The target was a PemK-like protein from Desulfitobacteriaceae: MHWFSLGDVFYFDVGFDDIPEESKKRPAIIMIQEGEDLFILVSTTSVPPNDPPKYFDQFKIPIFNWRRSGFSKPSWGLGFKLIHVTRQELMGSVKKEDILGKIHITDFDILLSEIEHIHDN

The starting antibody Fv, with each chain numbered sequentially, was: VH: QVQLVQSGAEVKKPGSSVKVSCKASGYTFTNHFISWVRQAPGQGLEYLGIISPAFGVTNYNEKFKGRVTITADKSTSTAYMELSSLRSEDTAVYYCARIYVTKSGGYYSMDVWGQGTMVTVSS VL: DVVMTQSPLSLPVTLGQPASISCRSSQSLLDTNGNDWLYWFQQRPGQSPRRLIYKASNRASGVPDRFSGSGSGTDFTLKISRVEAEDVGVYYCMQQNTFPLTFGQGTKLEIK

Modelled complex:
Amino acid sequence: MHWFSLGDVFYFDVGFDDIPEESKKRPAIIMIQEGEDLFILVSTTSVPPNDPPKYFDQFKIPIFNWRRSGFSKPSWGLGFKLIHVTRQELMGSVKKEDILGKIHITDFDILLSEIEHIHDN
Amino acid sequence: QVQLVQSGAEVKKPGSSVKVSCKASGYTFTNHFISWVRQAPGQGLEYLGIISPAFGVTNYNEKFKGRVTITADKSTSTAYMELSSLRSEDTAVYYCARIYVTKSGGYYSMDVWGQGTMVTVSS
Amino acid sequence: DVVMTQSPLSLPVTLGQPASISCRSSQSLLDTNGNDWLYWFQQRPGQSPRRLIYKASNRASGVPDRFSGSGSGTDFTLKISRVEAEDVGVYYCMQQNTFPLTFGQGTKLEIK
């Protein structure tokens, strides 16, 4: 049984609208925790910014220590879309084999800062 | 014609700061990373930090305990490395080097290097 | 931090003879996709470093085919099949598996 907390990295199904071939789990990171049971996640991608950059590439935040953070390859945090979930939802959908690790603290601090900047209202 | 051209040599006193520039040309500056590496006289190579110029996102070698600051100016395609509270041990050649990010998300680390900038710290 | 250890640190070689440089990592550089995050650089006297090999065994563009990289995990080798005068310099391995990026101590190749 996994007790979810800040910085946890795990595969998570991040959308129902995005099914080009099939619905896929992607690594997601717990970036904000409100109390014990409410979380805000950021999804990730292994697809870098385009050359030339497209509009949404401005929200791809590099995760420099991806290996220490449990990712299998270079990855970017997708700071545009914040995913709100409860502990119950995570425990119901995230299996033991989906848990990848914990984001390295320097990458966490960077991601949090950029997410706050992107969502500055 | 991918180039990284660095600013000229500097002589500094202990306790001061130095800021080295690295002007990139021949590629899309914001699509790749710039890393900084130094080499003390007669010594090997030492990593200082990296920046993604698109967003100013950085990673630093903790050995320098916040003395290093790396920034980028997208409008001039120029990266900067500032080292503060200089000591005689900081005497070195400072290099910038590109980390090329492929379309598949892979890295070709330090594929292009600047010419180096000698920083001498002496009383 | 990942420690990179090169041997030998000094390598005198006769022109036209082969040379071999060893690099050992304190941690495996092999990822789950089969990539080894190990690089080789050459620094000629008075010049900036130049990348020779990326991801353990891939020759960078413009690097002569007499240079080859091999190894996986923690043990890596750079080979020069026939040393030429222009190969004089210091050779560094570097890992990019984890940050901070770390280099070996360098191997000085000289013509004797």

All structures and binding effects here were computed, and would need experiments to confirm them.

VH Gly105Ser was predicted to be neutral for binding. In the starting design, this CDR-H3 glycine only grazed target Ser46, Pro48, Pro74 and Trp76, and the serine brushed Pro74 alone. A small polar side chain seemed to be tolerated at this marginal position without adding anything useful. The starting design remained the current lead.

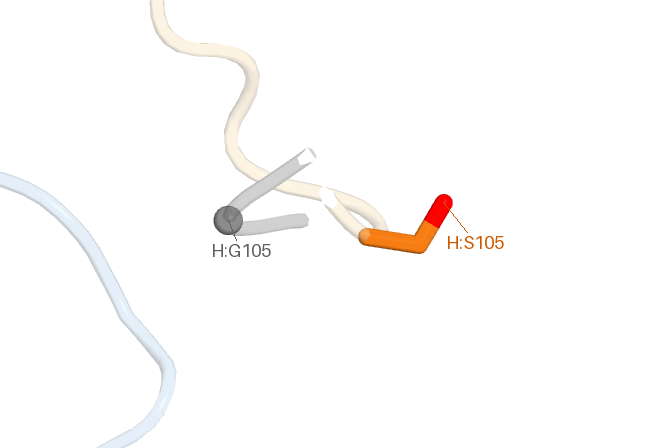
VH Gly105Ser, with the old side chain in gray and the new in orange; target residues, blue in close-ups, were too distant to be drawn here. Here and below, any dashes link polar atoms that lie close in one sampled model; the text counts only contacts that most of the models share.

VH Ile50Leu/VL Asp31Lys drew a computed call of much worse. VH Ile50, in CDR-H2, had rested against target Phe64, and VL Asp31, in CDR-L1, against target Arg67. The mutant could not be placed reliably on the target. Turning a negative charge positive beside an arginine may have caused repulsion, and leucine's different branching may have spoiled the fit to Phe64, but the two effects could not be separated.

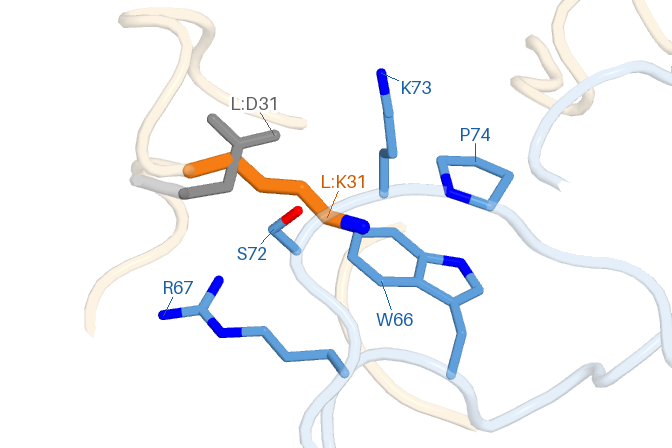
VL Asp31Lys, overlaid on the earlier pose near target Trp66, Arg67 and Lys73.

For the VL Asn33Trp/Phe99Leu mutant, predicted binding deteriorated sharply. Asn33 in CDR-L1 had hydrogen-bonded to the backbone of target Ser72. Phe99 in CDR-L3 had lain against target Phe64 and Asn65, with its backbone hydrogen-bonded to the latter. No dependable model of the complex emerged. A bulky indole would probably struggle to reproduce asparagine's short polar contact, though either substitution could have been responsible.

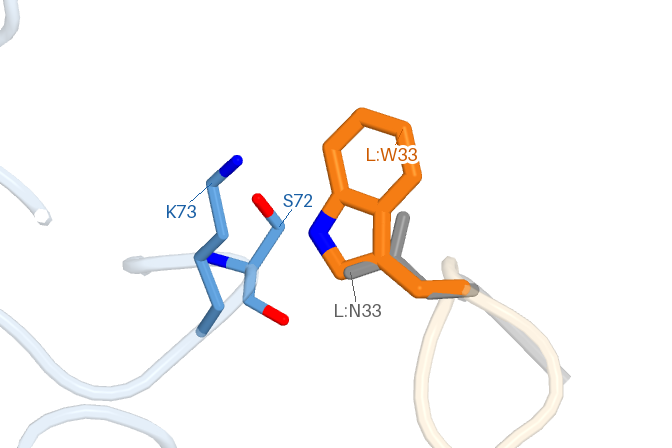
VL Asn33Trp, overlaid on the earlier pose beside target Ser72 and Lys73.

The VH Gly105Lys/VL Phe99Thr mutant looked like a large step backward in the predictions. It put a long, charged side chain where the CDR-H3 glycine had skimmed the target, and removed the CDR-L3 ring that had met target Phe64 and Asn65. Its binding geometry was uncertain, so the contacts could not show which change mattered more.

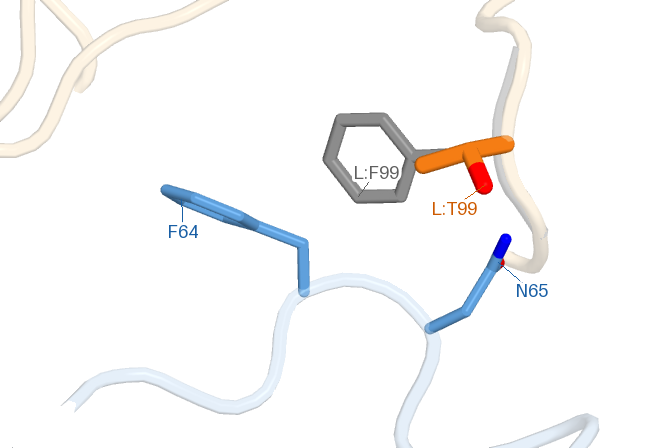
VL Phe99Thr, overlaid on the earlier pose beside target Phe64 and Asn65.

With VH Ile50Arg in place, the binder was predicted to fall far short of the current lead. Isoleucine had offered a compact hydrophobic surface to target Phe64. The mutant gave no trustworthy pose, but a long, charged arginine was probably hard to accommodate in that spot, since shielding a charge from water is costly.

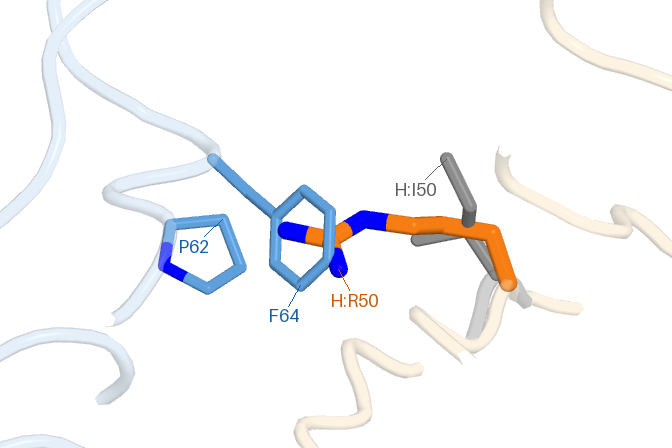
VH Ile50Arg, overlaid on the earlier pose near target Pro62 and Phe64.

The bottom line on VH Thr58Trp/VL Trp37Ile was much poorer predicted binding. VH Thr58 in CDR-H2 had made only glancing contact with target Phe64 and Ile110, whereas VL Trp37 in CDR-L1 had packed against target Trp66 and Pro74. The pair thus added bulk at one site and stripped an aromatic surface from another. Without a reliable complex, neither could be singled out.

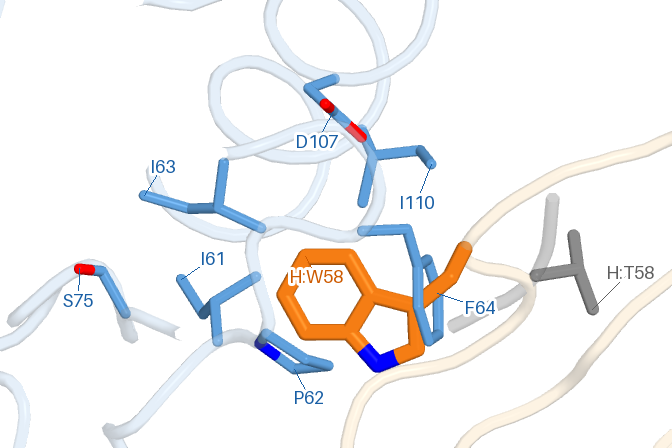
VH Thr58Trp, overlaid on the earlier pose near target Pro62, Phe64 and Ile110.

VL Trp37Phe was computed to be strongly unfavorable for binding. Here the tryptophan facing target Trp66 and Pro74 was changed alone, and even an aromatic replacement left the binder without a well-defined pose. The site therefore seemed to need something particular to the indole, perhaps its broader face. Loss of that ring could also have accounted for the preceding mutant's result.

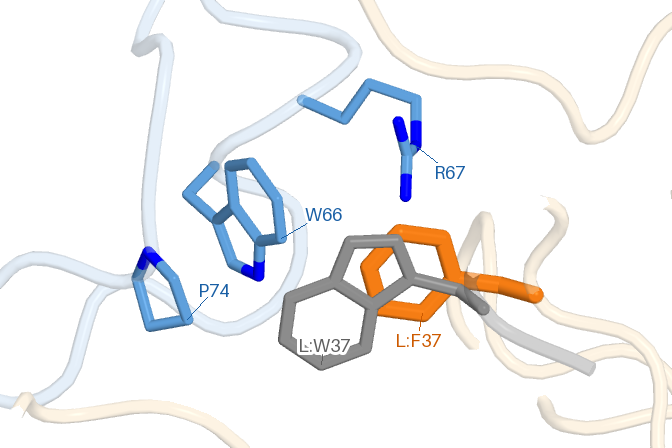
VL Trp37Phe beside target Trp66, Arg67 and Pro74.

On VH Asn59Tyr/VL Leu29Asp, the computed call was far worse. VH Asn59 in CDR-H2 had been among the residues surrounding target Phe64, while VL Leu29 in CDR-L1 had scarcely reached target Arg67. The new contacts could not be established. Tyrosine may have crowded Phe64, or aspartate may have unsettled CDR-L1, as hydrophobic residues often anchor such loops from within.

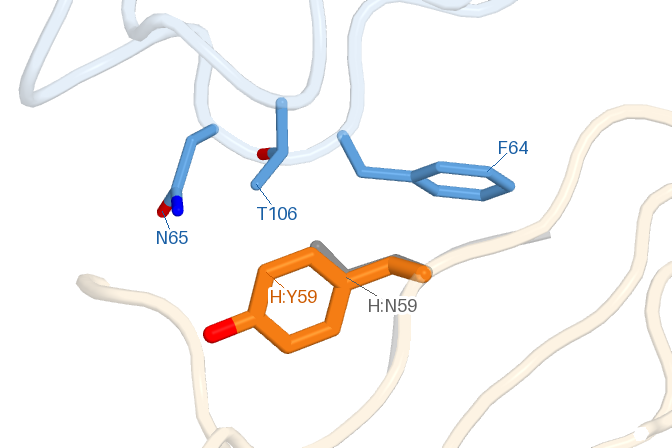
VH Asn59Tyr, overlaid on the earlier pose near target Phe64, Asn65 and Thr106.

For the VH Phe55Tyr mutant, binding was expected to deteriorate. This CDR-H2 phenylalanine had leaned on a polar stretch of the target, made of Asp57, Gln58 and Lys60. Tyrosine kept the ring and extended it by a hydroxyl, and the resulting complex was too uncertain to interpret. Adding polarity at the tip of a large side chain apparently did not suit this surface.

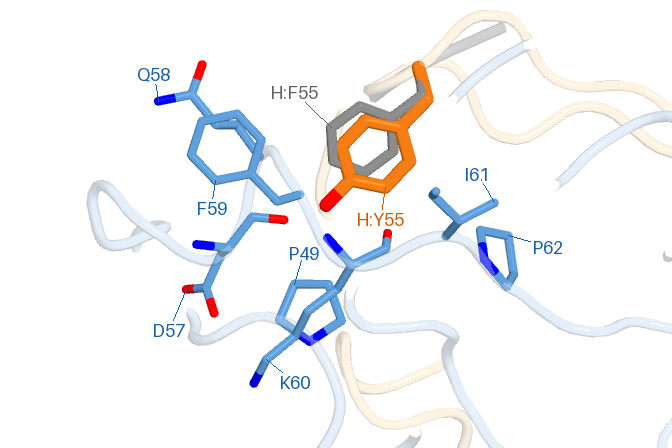
VH Phe55Tyr, overlaid on the earlier pose near target Asp57, Gln58 and Lys60.

The VL Phe99Thr mutant looked like a step backward in modelled binding. It removed the ring that had rested on target Phe64 and Asn65, and no convincing pose was found. In the starting background, that packing may have helped to hold CDR-L3 in place. The loss was milder than with VH Gly105Lys alongside, suggesting that the lysine had carried a cost of its own.

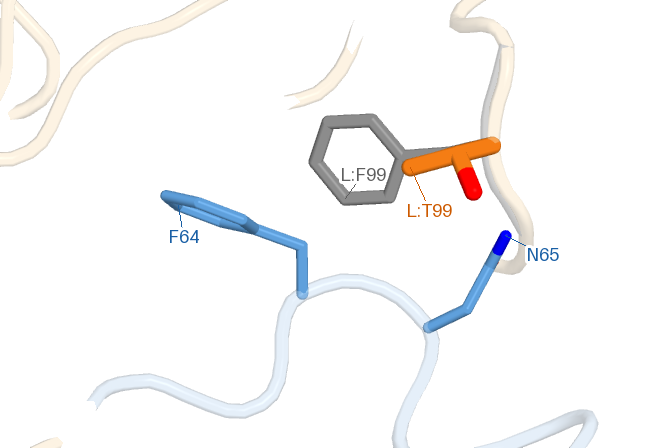
VL Phe99Thr, superimposed on the earlier pose with target Phe64 and Asn65.

With VH Phe55Thr in place, the binder was predicted to outbind the current lead by a wide margin. Where phenylalanine had pressed on target Asp57, Gln58 and Lys60, threonine only lightly touched Gln58, Lys60, Pro62 and Glu114. No strong new contact explained the gain. Taken with the tyrosine result, it suggested that an aromatic ring was too bulky for this polar patch, and that a small side chain let CDR-H2 settle more comfortably. This mutant became the current lead.

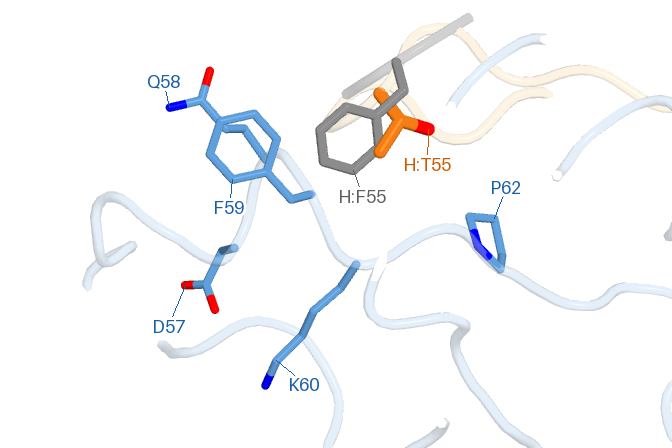
VH Phe55Thr near target Asp57, Gln58, Lys60 and Pro62.

VH Tyr107Arg came down to much poorer predicted binding. The CDR-H3 tyrosine had packed against target Pro74 and Trp76, whose rings make natural partners for an aromatic side chain. With arginine, the binder could not be positioned with confidence. A flexible, charged residue was probably a poor replacement on this largely nonpolar surface.

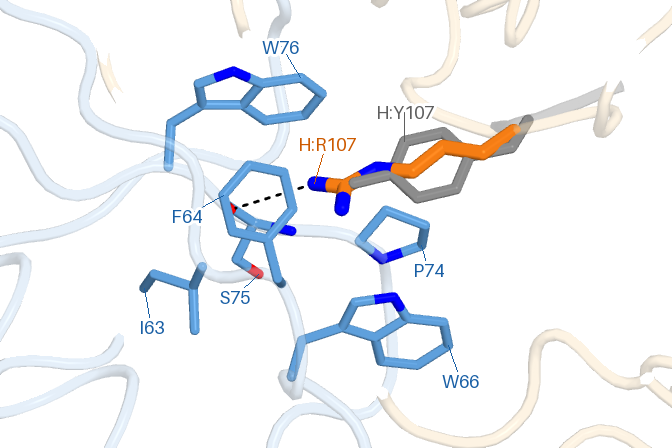
VH Tyr107Arg near target Phe64, Trp66, Pro74 and Trp76.

VH Gly105Leu was predicted to be unfavorable for binding. Leucine made no lasting contact where glycine had grazed the target, and the neighboring contacts shifted: VH Lys103 gained packing against target Pro48, while VH Tyr107 lost its packing against target Trp76. The larger side chain seemed to rearrange CDR-H3, which fitted both the tolerance of serine and the apparent cost of lysine.

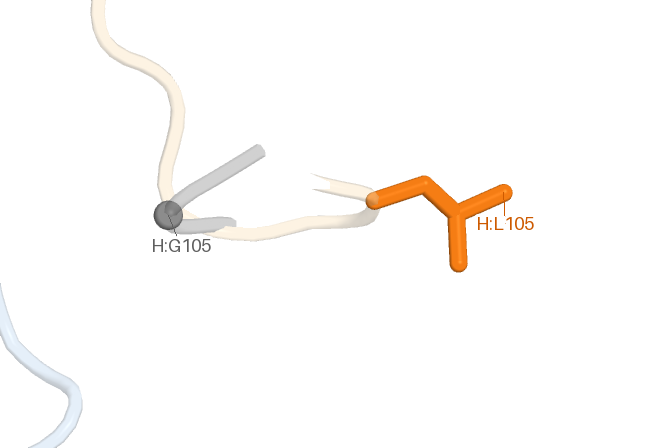
VH Gly105Leu, with the old binder overlaid on the new pose and no target residue near enough to draw.

For VH Val57Ala/VL Gln96Asp, the computed call was better. Valine in CDR-H2 had contacted target Pro62, Phe64, Ile110 and Glu114, and alanine kept only Pro62 and Glu114. At VL position 96 in CDR-L3, neither glutamine nor aspartate touched the target consistently, and VL Asn33 lost its hydrogen bond to the backbone of target Ser72. These contacts did not explain the gain. Less bulk in CDR-H2 or longer-range attraction to the target's arginines might have helped, but neither substitution was tested alone. Both joined VH Phe55Thr in the current lead.

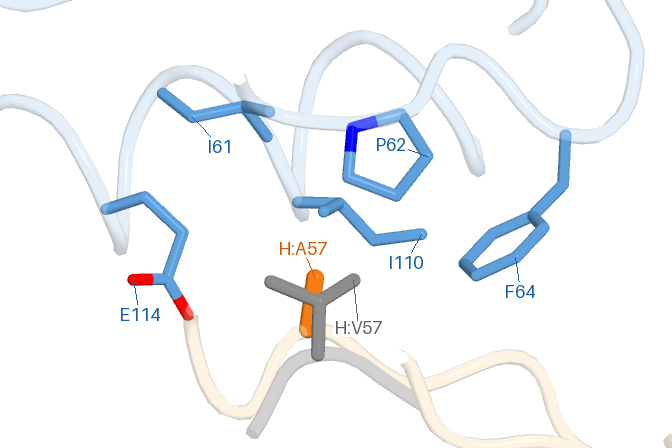
VH Val57Ala near target Pro62, Phe64, Ile110 and Glu114.

For the VH Thr28Arg/Tyr107Arg mutant, modelled binding deteriorated greatly. Thr28 in CDR-H1 had hydrogen-bonded to target Asp51 and touched Pro53, and its replacement formed a salt bridge with Asp51 while lying along Asp51, Pro52 and Pro53. VH Arg107 gave up the packing against target Pro74 and Trp76, hydrogen-bonded to the backbone of target Phe64, and brought its positive charge close to target Arg67. Elsewhere, VH Thr55 gained contact with target Gln58, and VL Phe99 with target Asn65. Since Tyr107Arg had fared badly alone, its lost packing and charge repulsion probably outweighed any benefit from the salt bridge.

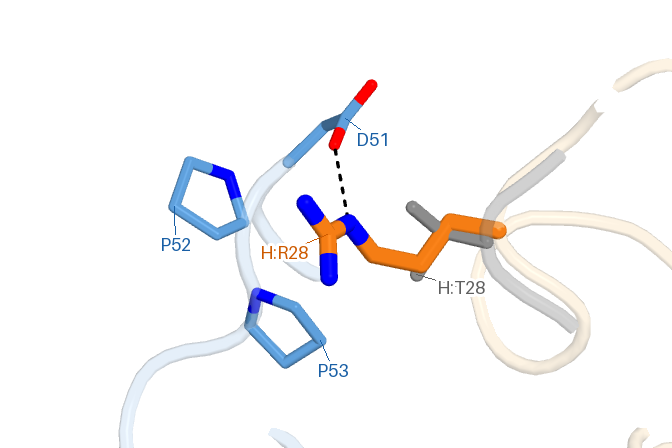
VH Thr28Arg beside target Asp51, Pro52 and Pro53.

The VL Phe99Thr mutant, now built on the updated lead, looked like an improvement in predicted binding. Threonine gave up the ring's contact with target Phe64 but kept the backbone hydrogen bond to target Asn65, adding side-chain hydrogen bonding and packing with that residue. New packing also appeared between VH Thr28 and target Asp51, VH Phe33 and target Trp76, and VH Ala54 and target Pro49. Meanwhile, VH Val101 let go of target Pro48, and VL Asn97 lost its hydrogen bond and packing with target Arg67. The same substitution had been unfavorable in the starting design, so the intervening changes may have positioned CDR-L3 to use threonine's hydroxyl. It was carried forward.

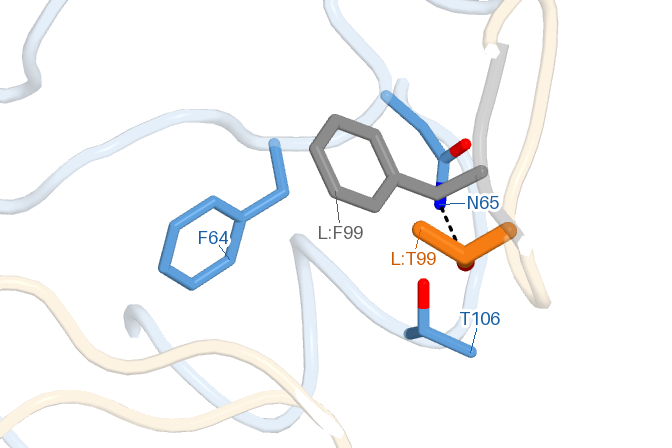
VL Phe99Thr near target Phe64, Asn65 and Thr106.

The best design overall combined VH Phe55Thr/Val57Ala with VL Gln96Asp/Phe99Thr, had a confidently modelled interface, and was predicted to bind far better than the start: VH: QVQLVQSGAEVKKPGSSVKVSCKASGYTFTNHFISWVRQAPGQGLEYLGIISPATGATNYNEKFKGRVTITADKSTSTAYMELSSLRSEDTAVYYCARIYVTKSGGYYSMDVWGQGTMVTVSS VL: DVVMTQSPLSLPVTLGQPASISCRSSQSLLDTNGNDWLYWFQQRPGQSPRRLIYKASNRASGVPDRFSGSGSGTDFTLKISRVEAEDVGVYYCMQDNTTPLTFGQGTKLEIK

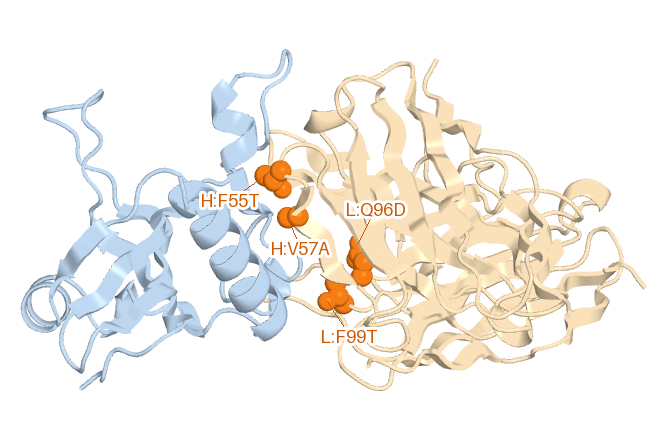
The whole final complex, with the target in pale blue, the binder in pale orange and the side chains that differ from the start as orange spheres.

Overall, the predictions favored aromatic and hydrophobic cover for the target's nonpolar residues. In the final model, VH Phe33 and Ile50, together with VH Asn59, surrounded target Phe64, while VH Phe33 and Val101 met target Trp76. VL Trp37 and VH Tyr107 lay against target Trp66 and Arg67, with the tyrosine also reaching Pro74.

Around that core, the favored design supplied polar partners. VH Thr28 and Asn31 hydrogen-bonded to target Asp51, VL Thr98 and Thr99 to target Asn65, VL Asn97 to target Arg68, and VL Asn33 once more to the backbone of target Ser72. VL Asp96 formed a salt bridge with target Arg67, although this had not been seen when it was introduced.

The predictions also favored small side chains: threonine at VH 55, glycine or serine at VH 105, and alanine at VH 57 when paired with VL Asp96. They disfavored arginine at VH 50 or 107, a smaller residue in place of VL Trp37, an aromatic ring at VH 55 and bulk at VH 105. Threonine at VL 99 was favored only with the other retained substitutions in place.